# Mutating a minibinder against a DUF302 domain-containing protein

The target was a bacterial DUF302 domain-containing protein.

Target sequence: MGSTDFVYIAETTKSFQEAVIAVRRAAESAKWGILGDYDFSEILAAKGFPQSEQVKSLDICAPAHANRFMSAERLTALCMPCSVLIFTDKGKTKIAAMRPGAVLPQIFLEAASKIGEQAKQIDEEVESIIDQAARG

Starting binder sequence: MPYSIDGLRAMSEEELEAAIAEIAEIVQDTAADRAADKSPKNRAFLAHMIRKGNTLIMLLSAILRRAEEERRRRA

Co-folded model of the target and the binder:
């Protein structure tokens, strides 16, 4: 599955663990904080659902962007932070995120009229984090 | 279910309603699991899952409302 107007996906030659480290570093370099680390495969396996693929979510946030969304509409915080998914798929490592600038204005029409061009910038920053992490 | 906004907009109102109901049921079940779980780590993971489900419900609901409005204008 490739990227859409809803989800950005990149493939990498890095191992799963190298990709996780690379996402952390790319987010830090872009001034995005890591607010959550959820190892789906580990948690599900511990609950009795062993997984054949590795899957982790790193939840990232740029405070300036979060402030812009919340100032336009406080309820946008219900959809934060942005989750970057790192996963294996048939021997390949992939990095994906939902596009917050594409999605949030669809949900919060008042925010859409106020955010404008910043929506594209947010999505470009997320893509750049993923692309930087995916680079071999 | 399609992974593009254009694909979601192409779904019928009935398909959107069914998808929303299915996700809402999953969210309700996840919330019940979270209420019963005593582990802070597990509760945080389940809260994360609930947030993702609610975001999807909100998106599909916005698309459904738009489809309903367009249908009413054409009637």
């Amino acid at each position: 599955m490739g990227s859409t107007d809803f989800v950005y996906i990149a493939e990498t030659t890095k191992s799963f663990q190298e990709a996780v480290i690379a996402v952390r570093r790319a987010a830090e370099s872009a001034k995005w904080g890591i607010l959550g680390d959820y190892d789906f495969s580990e948690i599900l396996a511990a609950k009795g659902f062993p997984q054949s693929e590795q899957v982790k979510s790193l939840d990232i946030c740029a405070p300036a962007h979060a402030n812009r969304f919340m100032s336009a509409e406080r309820l946008t915080a219900l959809c934060m932070p942005c989750s970057v998914l790192i996963f294996t798929d048939k021997g390949k490592t992939k990095i994906a995120a939902m596009r917050p600038g594409a999605v949030l204005p669809q949900i919060f029409l008042e925010a859409a009229s106020k955010i404008g061009e910043q929506a594209k910038q947010i999505d470009e920053e997320v893509e750049s984090i993923i692309d930087q992490a995916a680079r071999g | 279910m399609p992974y593009s906004i254009d694909g979601l907009r192409a779904m019928s109102e009935e398909e959107l309603e069914a998808a929303i109901a299915e996700i809402a049921e999953i969210v309700q079940d996840t919330a019940a699991d979270r209420a019963a779980d005593k582990s802070p780590k597990n509760r945080a993971f389940l809260a994360h899952m609930i947030r993702k489900g609610n975001t999807l419900i909100m998106l599909l609901s916005a698309i459904l409302r738009r489809a309903e409005e367009e249908r009413r204008r054409r009637a």

Nothing here was measured experimentally: all structures and binding outcomes were computational predictions.

## Step 1: L46→Y

Binder L46, in helix 3, had no stable contact with the target. With L46→Y, predicted binding was higher than for the starting design, and this variant became the reference for later comparison. The tyrosine only grazed target K47, while binder H48 lost its hydrogen bond to target D59 and binder M49 loosened from target F40. These contacts did not explain the gain.

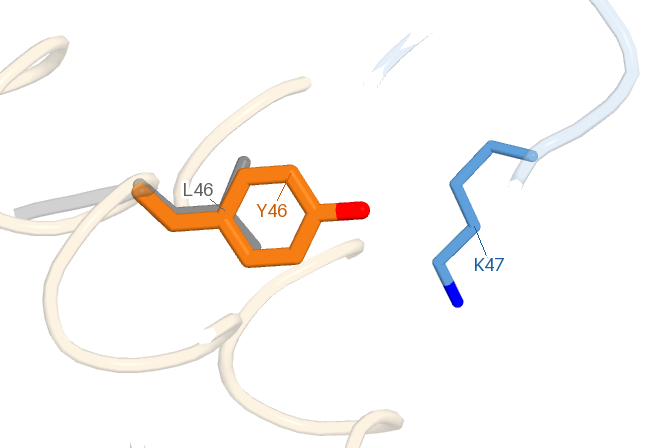
L46→Y beside target K47, with the old side chain gray, the new one orange and the target residue blue. The close-ups each come from a single predicted structure, whose polar contacts are dashed; the text counts only contacts that most of the models share.

## Step 2: Y46→I

The same binder position, at the fringe of target K47, next received isoleucine. The modelled interface was far worse than that of the reference, so Y46 stayed. I46 made no lasting target contact, although binder H48 regained its bond to target D59. Isoleucine branches at the β-carbon, close to the backbone, and may have suited this helical site poorly.

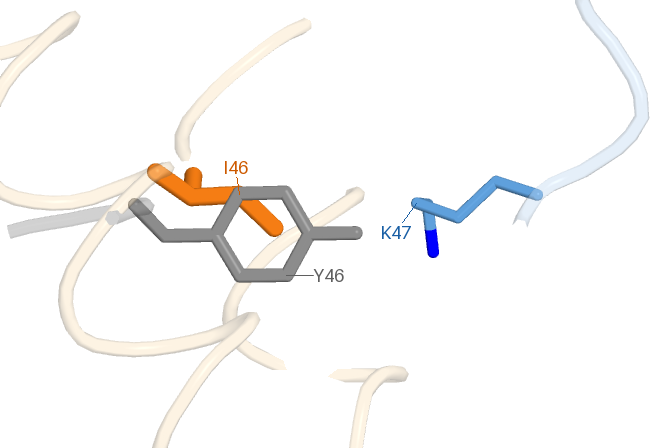
Y46→I beside target K47.

## Step 3: M49→F and L59→I

Two helix 3 residues changed together: M49, which brushed target F40, and L59, which packed against target F6, V103, Q106 and I107. The prediction for the pair was a large loss of binding, and neither was kept. The complex could not be modelled reliably, and the loss could not be assigned to either mutation alone.

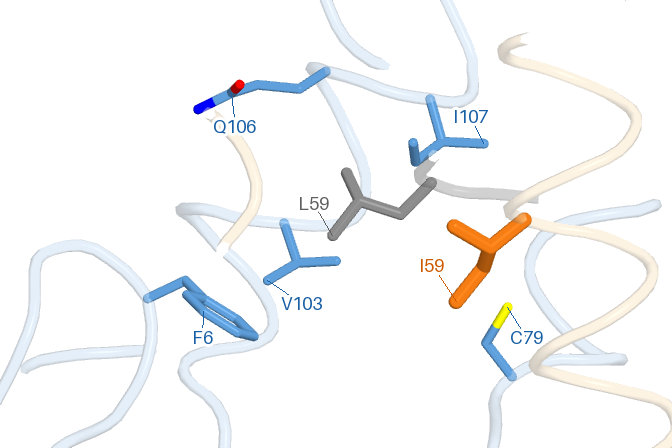
L59→I with target F6, C79, V103, Q106 and I107.

## Step 4: A62→L

Binder A62, further along helix 3, lightly touched target Q106 and I107. For A62→L, computed affinity was far below that of the reference, and alanine was retained. No dependable binding geometry emerged. One possibility is that the space beside these target residues could hold a methyl group but not a leucine.

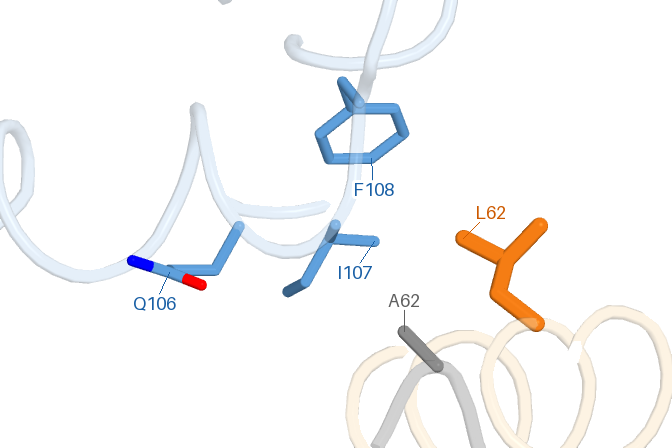
A62→L with target Q106, I107 and F108.

## Step 5: L59→Y

This step changed only binder L59, seated against target F6, V103, Q106 and I107. Given L59→Y, binding was expected to be greatly diminished, so leucine stayed. The binder's placement was again uncertain. A bulky ring with a polar hydroxyl may have been a poor match for this largely hydrophobic patch.

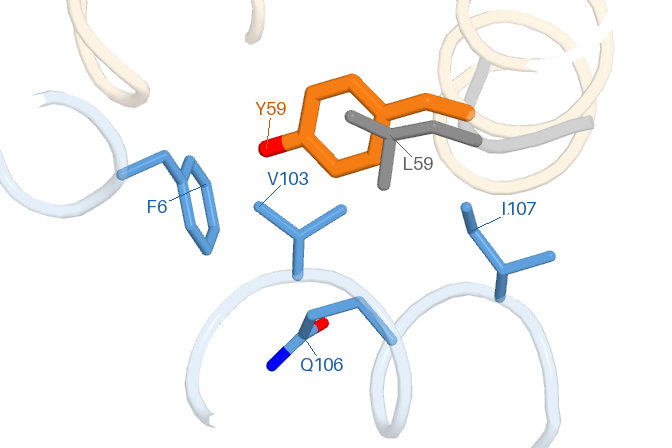
L59→Y with target F6, V103, Q106 and I107.

## Step 6: K52→A

Binder K52, in helix 3, hydrogen-bonded to target S83 and the backbone of target P81. The K52→A variant was predicted to engage the target about as strongly as the reference did, and was not adopted. Alanine lost both bonds, and contacts shifted elsewhere, with binder Y3 and L8 now meeting target V7 and F6, respectively. The lysine's bonds may have offered little net benefit, since polar groups give up water to form them.

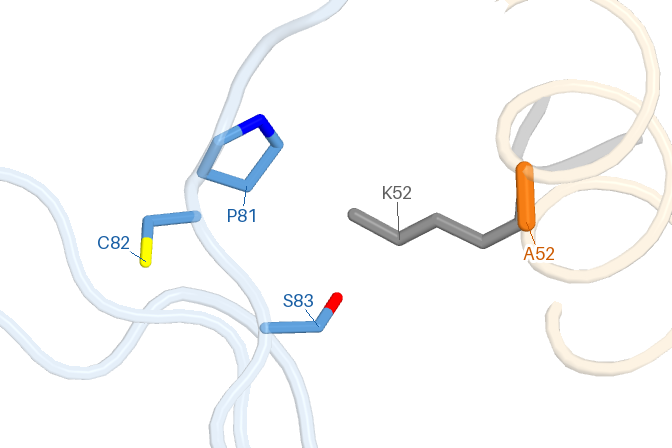
K52→A with target P81, C82 and S83.

## Step 7: M58→G

Binder M58, in helix 3, lay against target L78, C79 and I107. With M58→G, modelled binding was lower, and the reference stood. Glycine kept only a marginal contact with target I107. Removing the side chain probably left hydrophobic surface uncovered, and glycine's flexibility may also have weakened the helix.

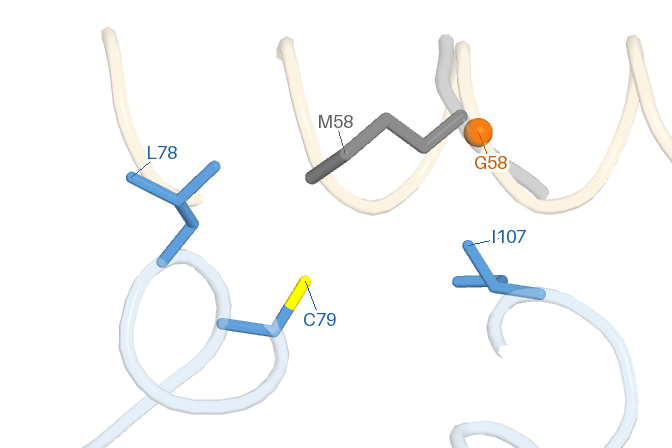
M58→G with target L78, C79 and I107.

## Step 8: N42→T and K52→I

In binder helix 3, N42 skimmed target I43 and K47, while K52 still bonded to target P81 and S83. The binding prediction for the two mutations was a gain, and both joined Y46 in the new reference.

T42 made the same faint contacts, and I52 had no stable target partner. Binder Y3 gained packing against target T4 and V7 and a backbone-to-backbone hydrogen bond with target F6, while binder R9 lost its bond to target Q106. Closer seating of the N-terminal loop may have helped, but neither mutation could be credited separately.

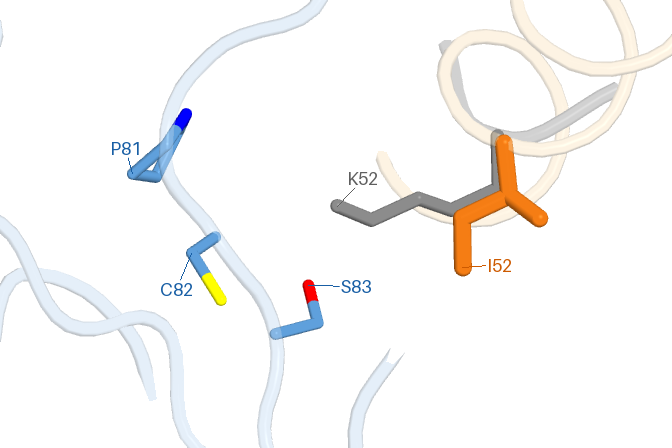
K52→I with target P81, C82 and S83.

## Step 9: F45→Q

The ring of binder F45, in helix 3, rested on target F40 and I43. Predicted affinity for F45→Q fell below that of the reference, so phenylalanine remained. Glutamine contacted target Y38 and I43 but no longer packed against F40, and binder Y3 lost its contacts with target M1 and T4. A flexible polar amide probably covered this aromatic, hydrophobic surface less well.

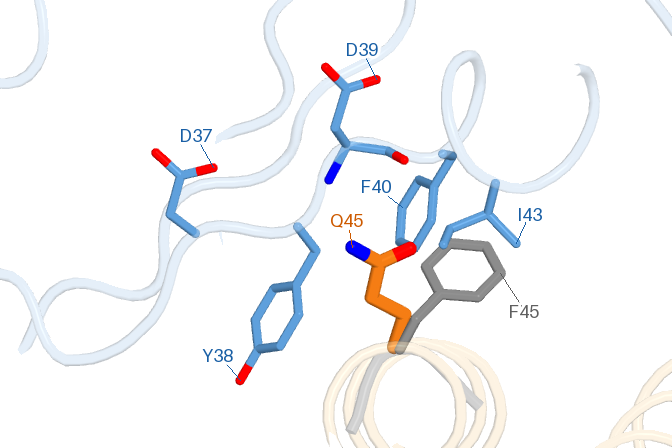
F45→Q with target Y38, F40, I43 and neighbors.

## Step 10: M49→V

By this point binder M49, in helix 3, had no persistent target contact. Given M49→V, binding was expected to improve, and the variant became the reference. Valine packed against target F40. Elsewhere, binder H48 met target S57, binder R51 met target M80, and binder R9 recovered its bond to target Q106. A compact hydrophobic side chain may have let the helix settle better than flexible methionine did.

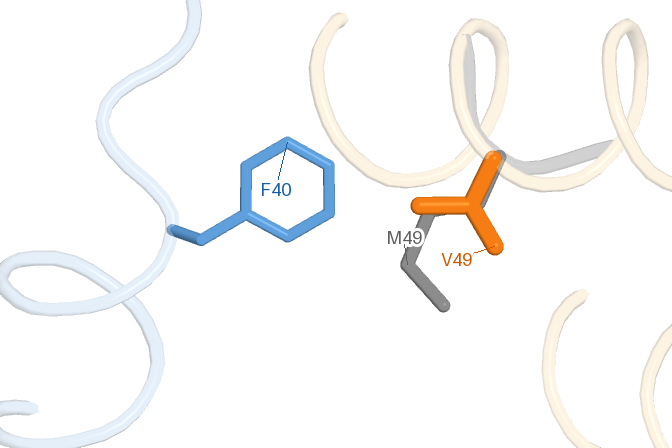
M49→V beside target F40.

## Step 11: D6→P and F45→H

Binder D6, in helix 1, had no regular target partner, whereas binder F45 now packed against target Y38, F40 and I43. The double variant was predicted to engage the target less strongly than the reference did, and was set aside.

P6 also lacked a stable contact. H45 kept all three packing partners and added a hydrogen bond to the backbone of target D39, so the contacts alone did not explain the loss. A preference for nonpolar phenylalanine would fit step 9, but proline could also have contributed.

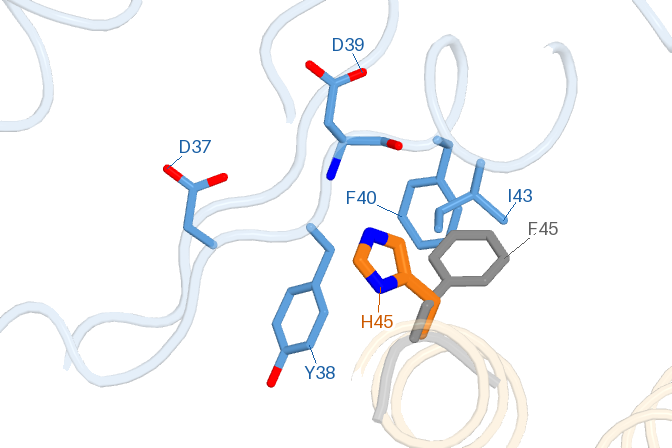
F45→H with target Y38, D39, F40 and I43.

## Step 12: R51→I

Binder R51, in helix 3, formed a salt bridge with target D59, packed against target M80 and P81, and hydrogen-bonded to target S83 and the P81 backbone. For R51→I, computed binding was much lower, and arginine stayed. Isoleucine merely brushed target L78, C79 and M80, and binder V49 lost its packing against target F40. A short nonpolar side chain probably could not replace arginine's combination of reach, charge and hydrogen-bond donors.

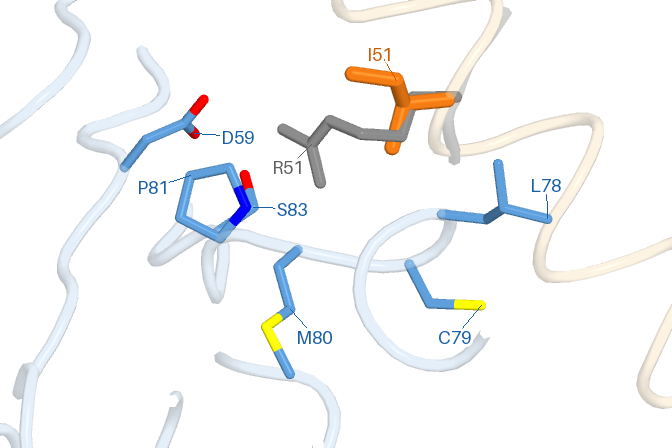
R51→I with target D59, L78, C79, M80, P81 and S83.

## Step 13: A44→M

Binder A44, in helix 3, made glancing contact with target Y38. The predicted interface for A44→M was worse than that of the reference, which was retained. Methionine touched the same tyrosine just as lightly, leaving no clear structural explanation for the loss.

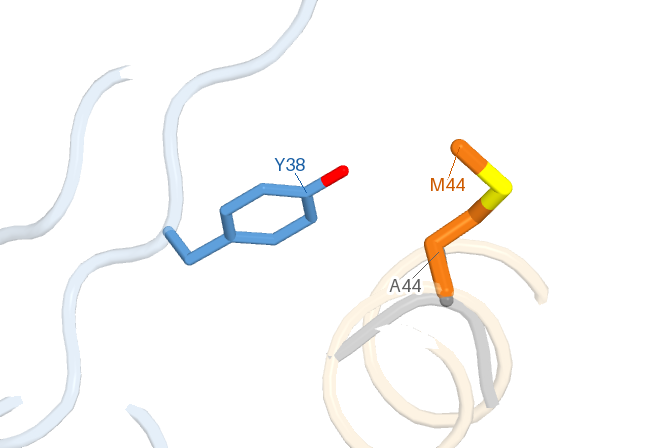
A44→M beside target Y38.

## Step 14: R9→Q

Binder R9, in helix 1, hydrogen-bonded to target Q106. The prediction for R9→Q was essentially no change in binding, and the reference kept arginine. Glutamine made no lasting target contact, which suggested that this bond, unlike the network around binder R51, contributed little.

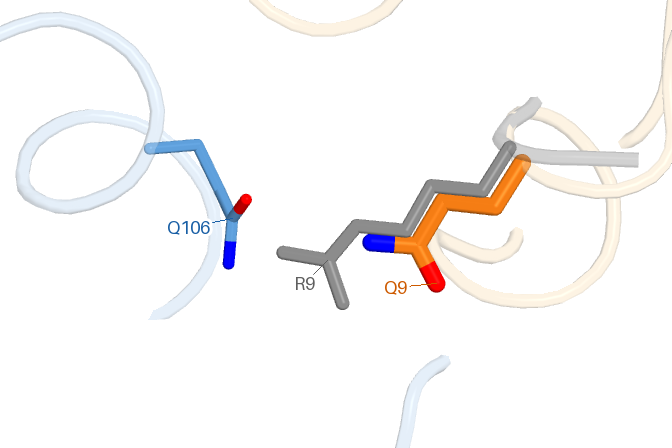
R9→Q beside target Q106.

## Step 15: Q28→R

Binder Q28 sat in helix 2 without a stable target contact. Modelled affinity for Q28→R was similar to that of the reference, and the mutation was not carried forward. Arginine found no partner either, probably because the position lay too far from the target.

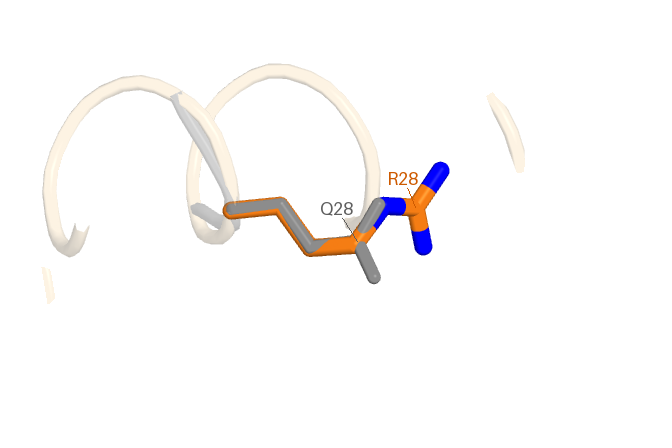
Q28→R, with no target residue near enough to draw.

## Step 16: M58→I

Binder M58 now packed against target C79 and I107. Given M58→I, binding was expected to be sharply diminished, so methionine remained. Isoleucine kept target I107 but lost C79, and binder F45 and H48 lost packing against target Y38 and S57, respectively. Together with step 7, this suggested that the site needed methionine's length and flexibility as well as its hydrophobicity.

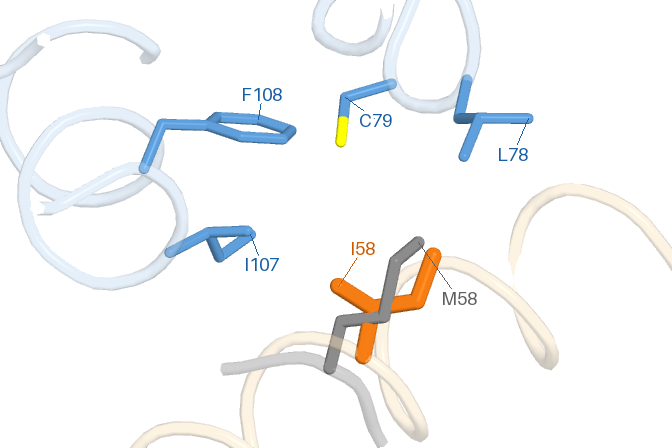
M58→I with target L78, C79, I107 and F108.

## The best design

The best variant was the reference from step 10, carrying N42→T, L46→Y, M49→V and K52→I. It was predicted to bind far better than the starting design, and its interface was modelled with confidence.

Final binder sequence: MPYSIDGLRAMSEEELEAAIAEIAEIVQDTAADRAADKSPKTRAFYAHVIRIGNTLIMLLSAILRRAEEERRRRA

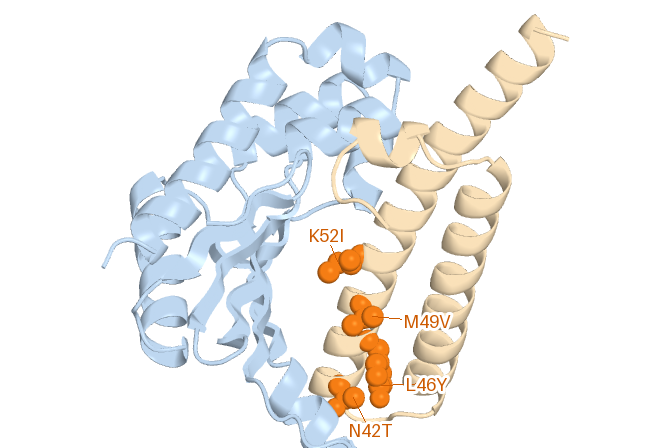
The final complex, with the target pale blue, the binder pale orange and side chains that differ from the start as orange spheres.

## What this target wants from a binder

The predictions favored an interface carried mainly by binder helix 3, with the N-terminal residues lying against target D5, F6 and V7. On that helix, they favored phenylalanine at 45 and compact valine at 49 around target F40, arginine at 51 for target D59, P81 and S83, flexible methionine at 58 for target C79 and I107, and leucine at 59 for target F6, Q106 and I107. Tyrosine at binder position 46 and the T42/I52 pair were also preferred, despite little direct contact.

On the binder, the predictions argued against isoleucine at 46, 51 or 58, glycine at 58, glutamine at 45, tyrosine at 59, and larger hydrophobic residues in place of the alanines at 44 and 62. Binder positions 9, 28 and 52 tolerated the mutations tried, even where a hydrogen bond was lost.